# Mutating a minibinder against MlpB

The target was the MlpB protein from Bacteroidota.

Target sequence: MNQVIRTGFVICSAVFLAACSSPAQKQETTAAPTPAAVTAALQPGTAHYKKGDPVPSNLVCMVNDAYMGKAQIAVPFNGNTYYGCCEMCKNRIPQDAAVRTAKDPATGKLVDKASAYIVITGNNGEVSYFENAESYKKLAQDQ

Starting binder: NELKRILKELFDEIMSEMYFRMMRRMRRKFPNISQEDFIYFNDASNEFFEYYKKMFYKLIELLL

The predicted pose of the binder on its target:
């Protein structure tokens, strides 16, 4: 029985209908981390990148080298930040340099995944890591 | 308690390697899988391995 039902049933409407004299909170509070912008961007299916698109590193599992379509687990290590999709990936990143580095497909140069320009290069969501956007542009022109 | 720690570490290492190899093999065998299906498979696999880990850890605590 897996209770990890993705229904994410946040009973968010319960607070709202009480004769709302109170307007949509806009700025009242000191720390008001208005969740609107950040949380919405992290919901499944709200970030649709496809082959050929550069993607933010936090949407990529760096152990699987795959665009995952949602925010991944941040793994700080040695002043860099890497990303993984699960506990196994989170634990592997600090222990295995091979999942922290990649070969730039255009130049053959080793790059650190934490600072790479990441592009979806496979139909299955596989990503490649480039030193910079110019390196990717060169590869894309030659293909 | 040292034995428990060692067994959990060995189990975690084995599970991590099985997961990594499975995902790579799946991509090689099904290169035309969509991004969406790949994500679904990966999410389901992560849930499976996490459940299996919890069961194994529970067994270690019961027997030792």
């Amino acid at each position: 029985m897996n209770q990890v039902i993705r229904t994410g049933f946040v009973i968010c409407s319960a607070v709202f209908l009480a004769a709302c004299s109170s307007p949509a909170q806009k700025q009242e509070t000191t720390a008001a981390p208005t969740p609107a912008a950040v949380t919405a961007a992290l919901q499944p299916g709200t970030a649709h990148y496809k082959k050929g698109d550069p993607v933010p590193s936090n949407l990529v599992c760096m152990v699987n080298d795959a665009y995952m379509g949602k925010a991944q687990i941040a793994v700080p290590f040695n002043g860099n930040t890497y990303y993984g999709c699960c506990e196994m990936c989170k634990n592997r990143i600090p222990q295995d340099a091979a999942v922290r580095t990649a070969k730039d497909p255009a130049t053959g140069k080793l790059v650190d995944k934490a600072s790479a320009y990441i592009v979806i290069t496979g139909n299955n969501g596989e990503v490649s890591y480039f030193e910079n956007a110019e390196s990717y542009k060169k590869l894309a022109q030659d293909q | 308690n040292e034995l428990k720690r060692i067994l959990k570490e060995l189990f975690d290492e084995i599970m991590s390697e099985m997961y990594f190899r499975m995902m790579r093999r799946m991509r090689r065998k099904f290169p035309n899988i969509s991004q969406e299906d790949f994500i679904y498979f990966n999410d389901a696999s992560n849930e499976f391995f996490e459940y299996y880990k919890k069961m194994f850890y529970k067994l270690i605590e019961l027997l030792l």

All structures and binding effects described here were predicted by computation, and none was measured.

## Variant 1: E17Q+Y19L+P31K+S34N

The starting design was the first reference, the best design so far. In its first helix, E17 formed a salt bridge with target R92, while Y19 hydrogen-bonded to target N64 and lay against C86, M88 and C89. Binder loop residues P31 and S34 grazed target N124.

The variant ranked lower and was dropped. It could not be placed reliably, so the cost of losing a charge and an aromatic ring remained an inference.

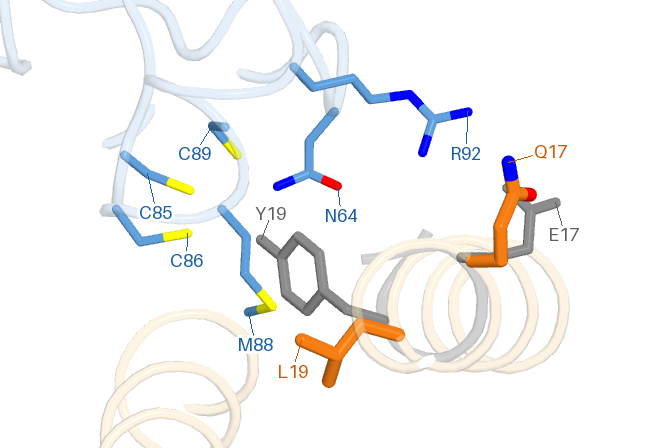
Y19L and E17Q laid onto the reference pose, with old side chains gray, new ones orange and target residues, including N64, M88 and R92, blue. Throughout, dashed lines are the polar contacts of just the one model drawn; the discussion ignores those that don't recur across predictions.

## Variant 2: Y19W+R27K+I39F+F49I

Besides Y19, this changed binder R27, which hydrogen-bonded to the target's N64 backbone and paired with E126. In the binder's second helix, I39 and F49 touched target M68 and M88, respectively.

Predicted affinity decreased sharply, and the binding geometry was uncertain. Lysine keeps arginine's charge but lacks its broad hydrogen-bonding group, one of several possible costs.

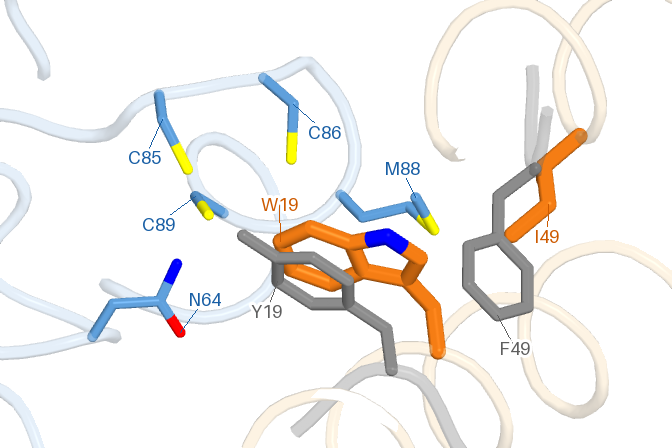
Y19W and F49I near target N64, C86 and M88.

## Variant 3: F38L+D43Y+N46E+E50Q

Binder F38 rested on target A66, D43 paired with target K70, N46 touched target C86, and E50 skimmed target E87.

This variant was predicted to bind worse. No dependable complex emerged, though removing the negative charge opposite K70 may have contributed.

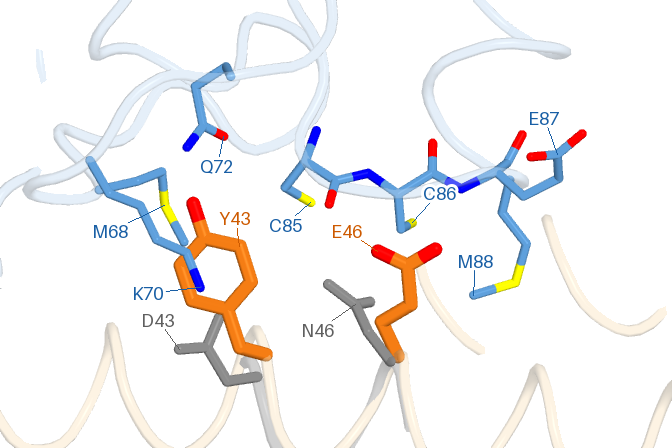
N46E and D43Y laid onto the reference pose, near target K70, C86 and E87.

## Variant 4: Q35G+F38M+I39Y+E47I

Binder Q35 lay against target Y67, N124 and G125. Binder F38 and I39 covered target A66 and M68, and E47 formed a salt bridge with target R6.

The variant ranked far lower, with no reliable placement. Glycine removes a side chain and tends to loosen helices, but its effect could not be separated from the others.

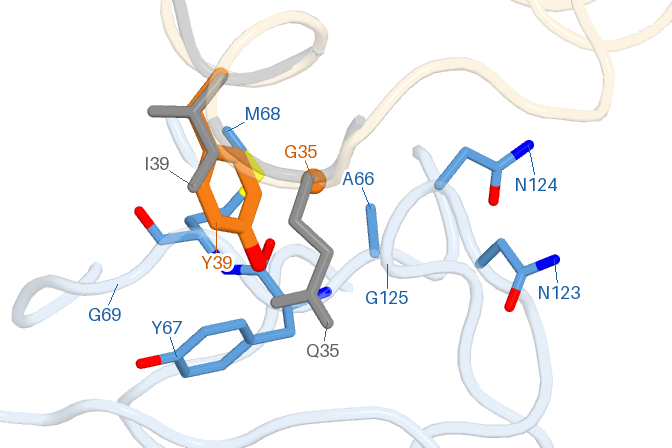
I39Y and Q35G laid onto the reference pose, near target Y67, M68 and N124.

## Variant 5: P31S+I33Y+F49L

The binder's P31 and I33 made only glancing contact around target N124, whereas F49 sat against target M88.

Predicted affinity was much lower, and the pose was unresolved. Leucine might cover the methionine less fully than phenylalanine, or the loop might have changed shape without its proline.

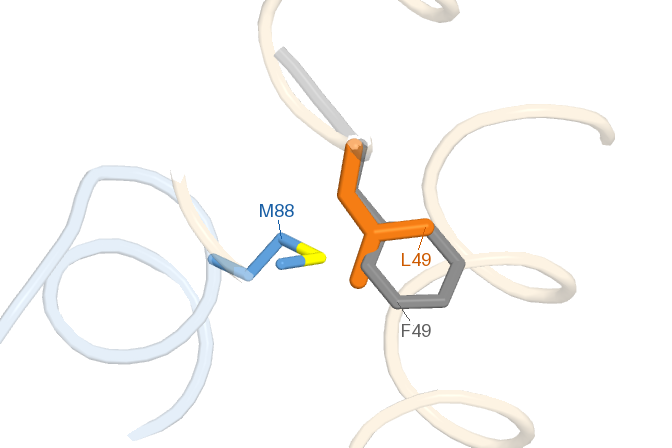
F49L laid onto the reference pose, beside target M88.

## Variant 6: I33N+S34Y+I39F+N42Y

Binder I33 and S34 brushed target N123 and N124. Binder I39 and N42 both touched target M68, and N42 also hydrogen-bonded to target N64.

By the model, this variant was far less likely to bind, so the starting design remained the reference. Larger aromatic rings may have crowded M68, although no trustworthy structure showed this.

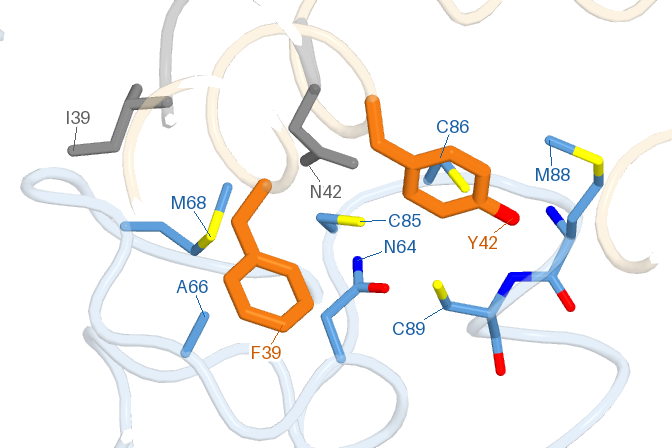
I39F and N42Y laid onto the reference pose, near target N64 and M68.

## Variant 7: S16A+Q35I

Binder S16 hydrogen-bonded to target R92, and Q35 rested on target Y67, N124 and G125.

Predicted affinity increased, and the variant became the reference. A16 now touched target M88, while I35 kept glutamine's partners. In the shifted pose, binder F20 reached target M88 and C89, and the P31 backbone hydrogen-bonded to target N124. Some contacts disappeared, including binder N42's hydrogen bond to target N64. Nonpolar side chains probably suited the methionine and tyrosine surfaces, but neither mutation was tested alone.

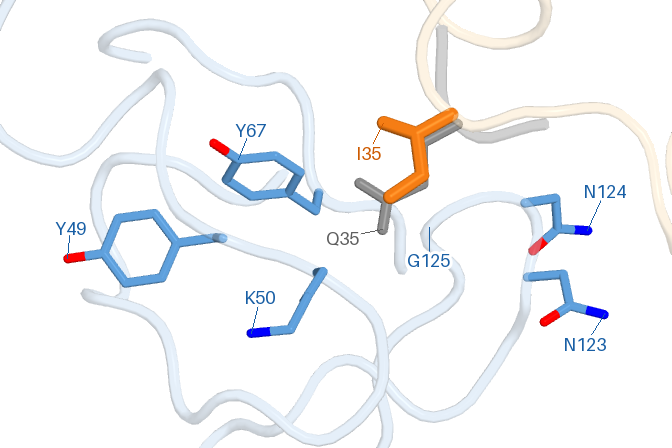
Q35I near target Y67, N124 and G125, with the old binder laid onto the new pose.

## Variant 8: F20L+R27L+N32R

Binder F20 nestled among target V63, M88, C89 and R92. Binder R27 hydrogen-bonded to the target's N64 backbone, and N32 to target N123.

The variant was predicted to bind much worse and was discarded. Its pose was uncertain, but leucine offers neither a broad ring nor side-chain hydrogen bonds, so both substitutions to it were plausible causes.

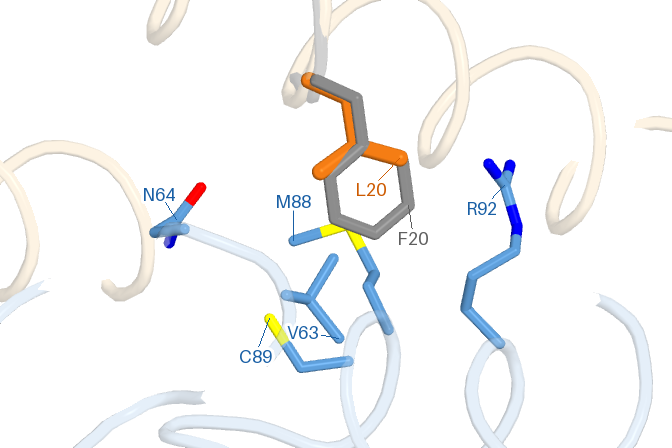
F20L laid onto the reference pose, among target V63, M88, C89 and R92.

## Variant 9: L3R+M23I+I33M+E50L

Binder L3 and E50 had no lasting target contact. M23 grazed target N64, and I33 grazed target N123 and N124.

This variant ranked far higher and replaced the reference. I23 settled against target N64, the M33 backbone hydrogen-bonded to that of target N124, and L50 skimmed target E87, while R3 stayed clear. As the pose shifted, binder I35 reached target K50, I39 reached target Y67, and F38 moved from target A66 to N124; the P31 hydrogen bond was lost. Closer packing may have helped, as might removing a negative charge near E87, but no single mutation could be credited.

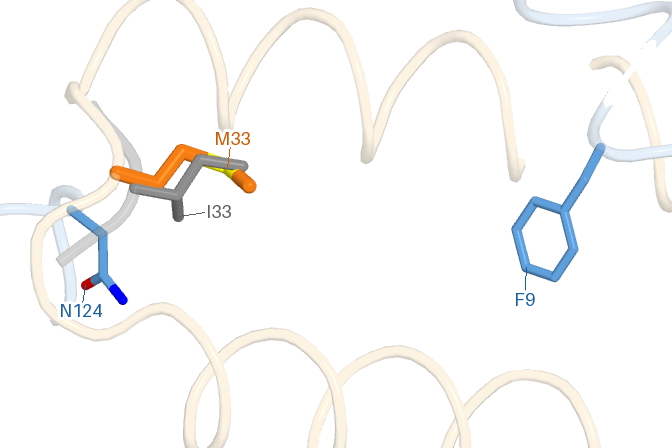
I33M with target F9 and N124.

## Variant 10: N46A+K53Q

Binder N46 hydrogen-bonded to the target's C85 backbone and touched C86. Binder K53 formed a salt bridge with target E87.

Predicted affinity was essentially unchanged, and the reference stayed. A46 still touched C86, Q53 grazed target M88, and a shift brought binder L50 against M88 while binder I35 and I39 lost target K50 and Y67. New nonpolar contact may have offset the lost polar bonds.

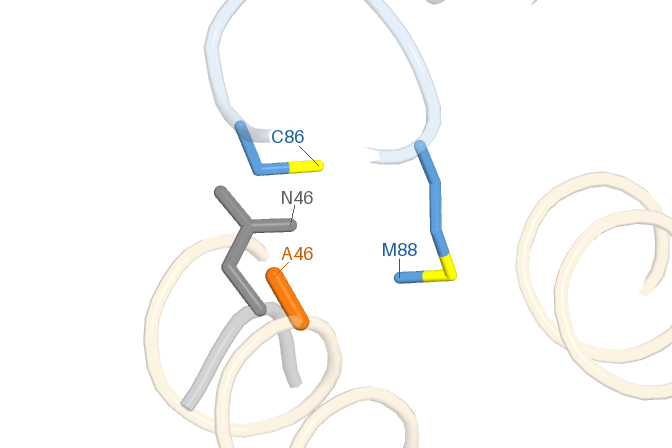
N46A near target C86 and M88, with the old binder laid onto the new pose.

## Variant 11: I39W+D43E

Binder I39 lay against target Y67 and M68, and D43 paired with target K70.

The variant ranked lower and was not kept. E43 preserved the salt bridge, while W39 spread across target G45 to A47 and Y67 to G69, hydrogen-bonding to the Y67 backbone. However, the pose shifted, and binder I35, F38 and N42 lost target K50, N124 and M68, respectively. The large ring probably gained its contacts at its neighbors' expense.

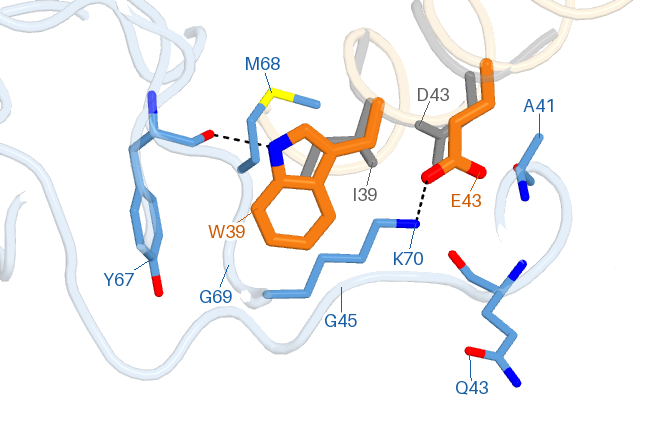
I39W and D43E near target Y67, M68 and K70, with the old binder laid onto the new pose.

## Variant 12: M26A+N46A+K53Q

Binder M26, in the first helix, had no persistent target contact. Binder N46 and K53 still engaged target C85, C86 and E87.

Predicted affinity was higher, and all three mutations were carried forward. As in variant 10, A46 touched C86 and binder L50 gained target M88, while A26 stayed off the target. Since the two variants differed only by M26A, that mutation accounted for the gain in this background. Direct contacts did not explain it; alanine may have changed how the binder's helices settled together.

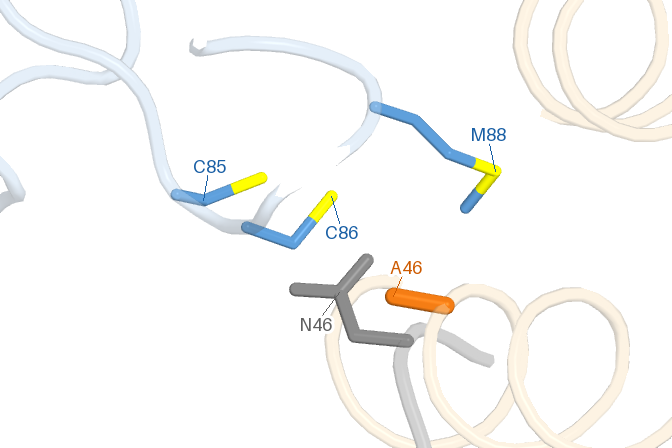
N46A beside target C85, C86 and M88.

## Variant 13: A16H+E36V+F38H+L50K

Binder A16 and L50 both touched target M88, F38 rested on target N124, and E36 had no regular partner on the target.

Predicted affinity decreased greatly. H16 contacted target M88, C89 and R92, and H38 kept N124, but K50 and V36 made no stable contact. The pose moved, and binder F20 also lost M88. A bulkier residue at 16 and a charge at 50 may have disrupted the nonpolar cluster around that methionine.

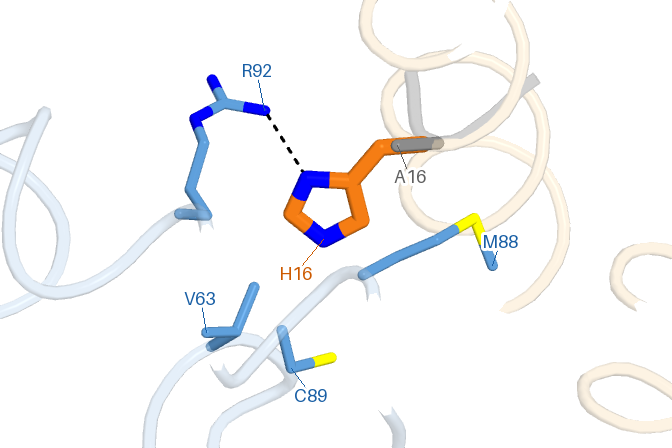
A16H near target M88, C89 and R92, with the old binder laid onto the new pose.

## Variant 14: S34Q+E36I+F38S+N42W

In the reference, binder N42 again hydrogen-bonded to target N64 and touched M68. Binder F38 lay on target N124, S34 brushed it, and E36 was free of the target.

The model made this variant much less likely to bind and could not position it reliably. Tryptophan may have been too large for asparagine's site, and serine too small to replace a ring.

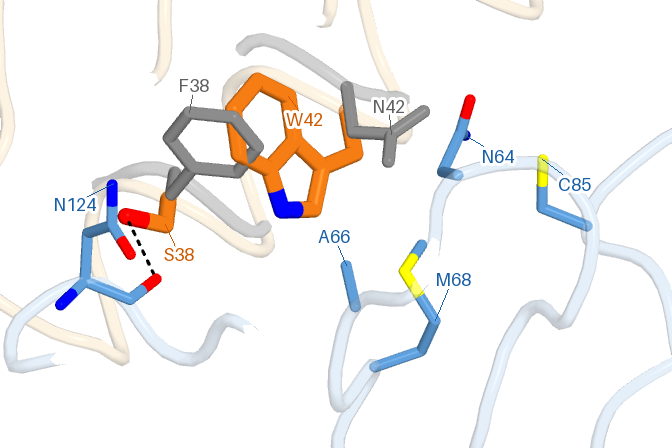
N42W and F38S near target N64, M68 and N124.

## Variant 15: M33K+A46V+L50N+Q53W

Binder A46 touched target C86, and L50 touched target M88. Binder M33 and Q53 had only light contact, near target N124 and M88, respectively.

The variant ranked far lower. V46 added target C85, N50 hydrogen-bonded to the target's E87 backbone, and W53 covered E87 and M88, while K33 remained marginal. Yet binder Y19 lost target C86, and F20 lost target M88 and C89. As in variant 13, the new contacts apparently could not compensate for unseating these rings.

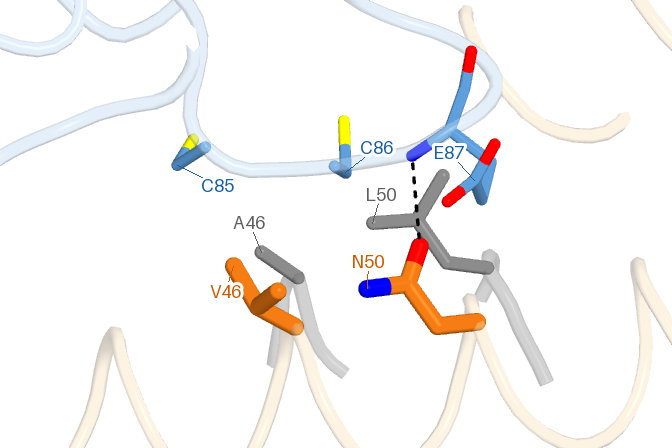
L50N and A46V near target C85, C86 and E87, with the old binder laid onto the new pose.

## Variant 16: Y19E+R27N+F38Y+D43E

Binder Y19 and R27 both hydrogen-bonded to target N64, with Y19 also covering target C86 and M88. Binder R27 and F38 touched target N124, and D43 paired with target K70.

Predicted affinity was far lower, without a credible pose. Glutamate and asparagine probably could not supply the ring surface and reach of the residues they replaced.

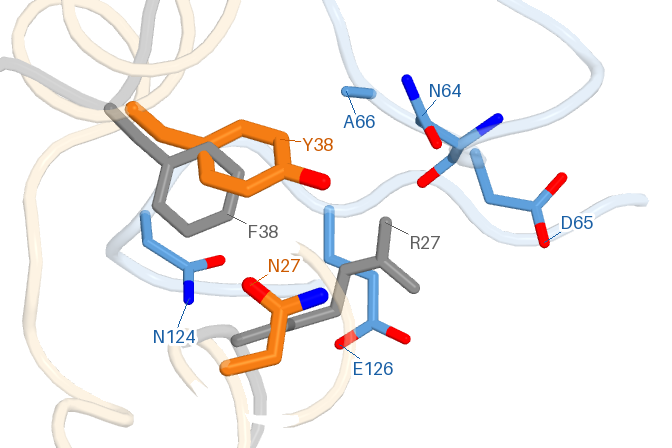
R27N and F38Y laid onto the reference pose, near target N64, N124 and E126.

## Variant 17: E13W+I39M

Binder E13 had no sustained target contact, and I39 rested on target M68.

This variant was predicted to bind worse. W13 only grazed target R92, M39 added target T46 and Y67, and binder Y19 lost target C86. That loss, or a largely unburied tryptophan, may have outweighed methionine's longer reach.

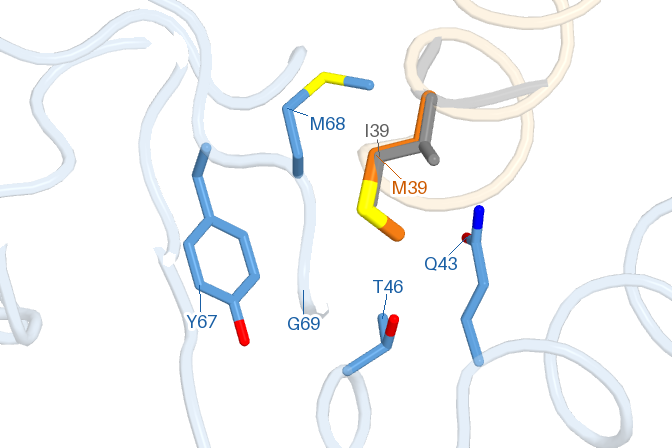
I39M near target T46, Y67 and M68, with the old binder laid onto the new pose.

## Variant 18: A16K+R27Y+I35T+A46S

Binder A16 and A46 touched target M88 and C86, respectively. Binder R27 spanned target N64, N124 and E126, and I35 lay against target Y67, N124 and G125.

Predicted affinity decreased steeply, and the placement was unreliable. Losing the arginine, or making the nonpolar positions more polar, could each have contributed.

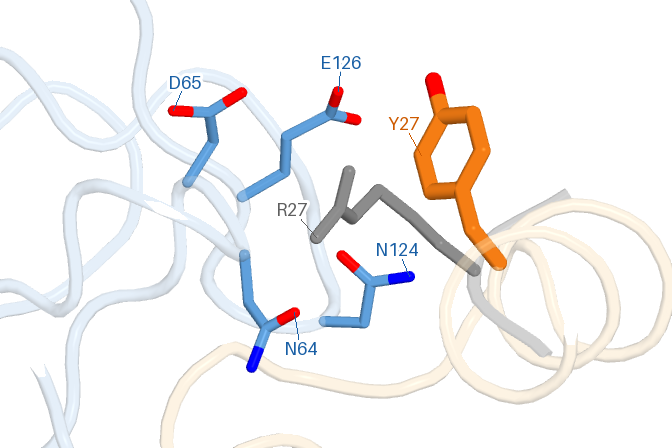
R27Y laid onto the reference pose, near target N64, N124 and E126.

## Variant 19: S34G+D43E+K54R

Binder S34 skimmed target N123 and N124, D43 paired with target K70, and K54 had no consistent target partner.

The variant ranked about level with the reference, which was retained. E43 kept the salt bridge and added target M68, while the other two positions gained nothing. Either acid seemed acceptable opposite K70, which pointed toward I39W as the liability in variant 11.

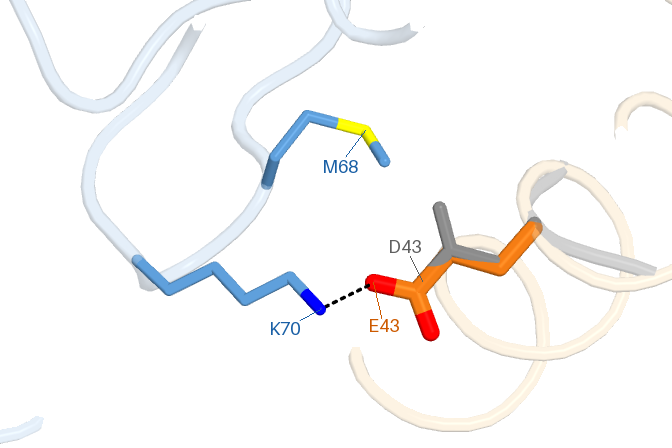
D43E near target M68 and K70, with the old binder laid onto the new pose.

## The final design

Variant 12 was the best overall and ranked far higher than the start. It carried L3R+S16A+M23I+M26A+I33M+Q35I+N46A+E50L+K53Q, and its interface was predicted with confidence.

Final binder: NERKRILKELFDEIMAEMYFRMIRRARRKFPNMSIEDFIYFNDASAEFFLYYQKMFYKLIELLL

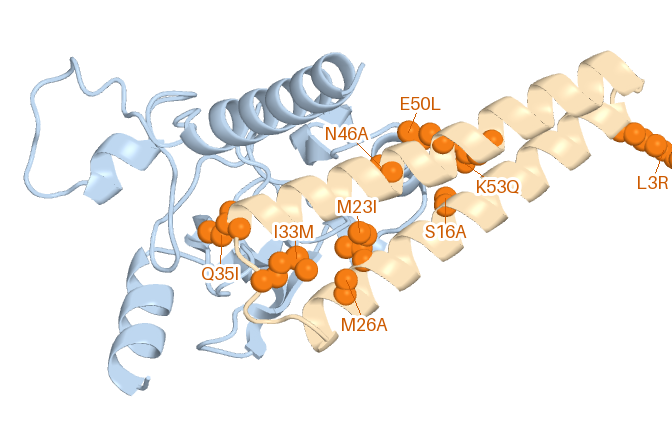
The final complex, with the target pale blue, the binder pale orange and side chains that differ from the start as orange spheres.

## What MlpB wants from a binder

The predictions favored a nonpolar cluster around target C86 and M88: aromatic rings at binder 19, 20 and 49, small alanines at 16 and 46, and leucine at 50. Isoleucines at binder 23, 35 and 39 covered target N64, Y67 and M68, respectively, with binder F38 against target N124.

The favored polar contacts were hydrogen bonds from binder Y19, R27 and N42 to target N64, and from the binder loop to target N123 and N124. Acids at binder 17 and 43 faced target R92 and K70. Positions away from the interface also mattered, as M26A showed.

The predictions disfavored replacing binder Y19, R27, F38, I39, N42 or F49, putting bulky polar residues at 16, or exchanging L50 for a polar residue. These mutations always came with others, so each warning is an inference. Added contacts tended to bring no predicted benefit when they displaced existing ones, especially those of Y19 and F20.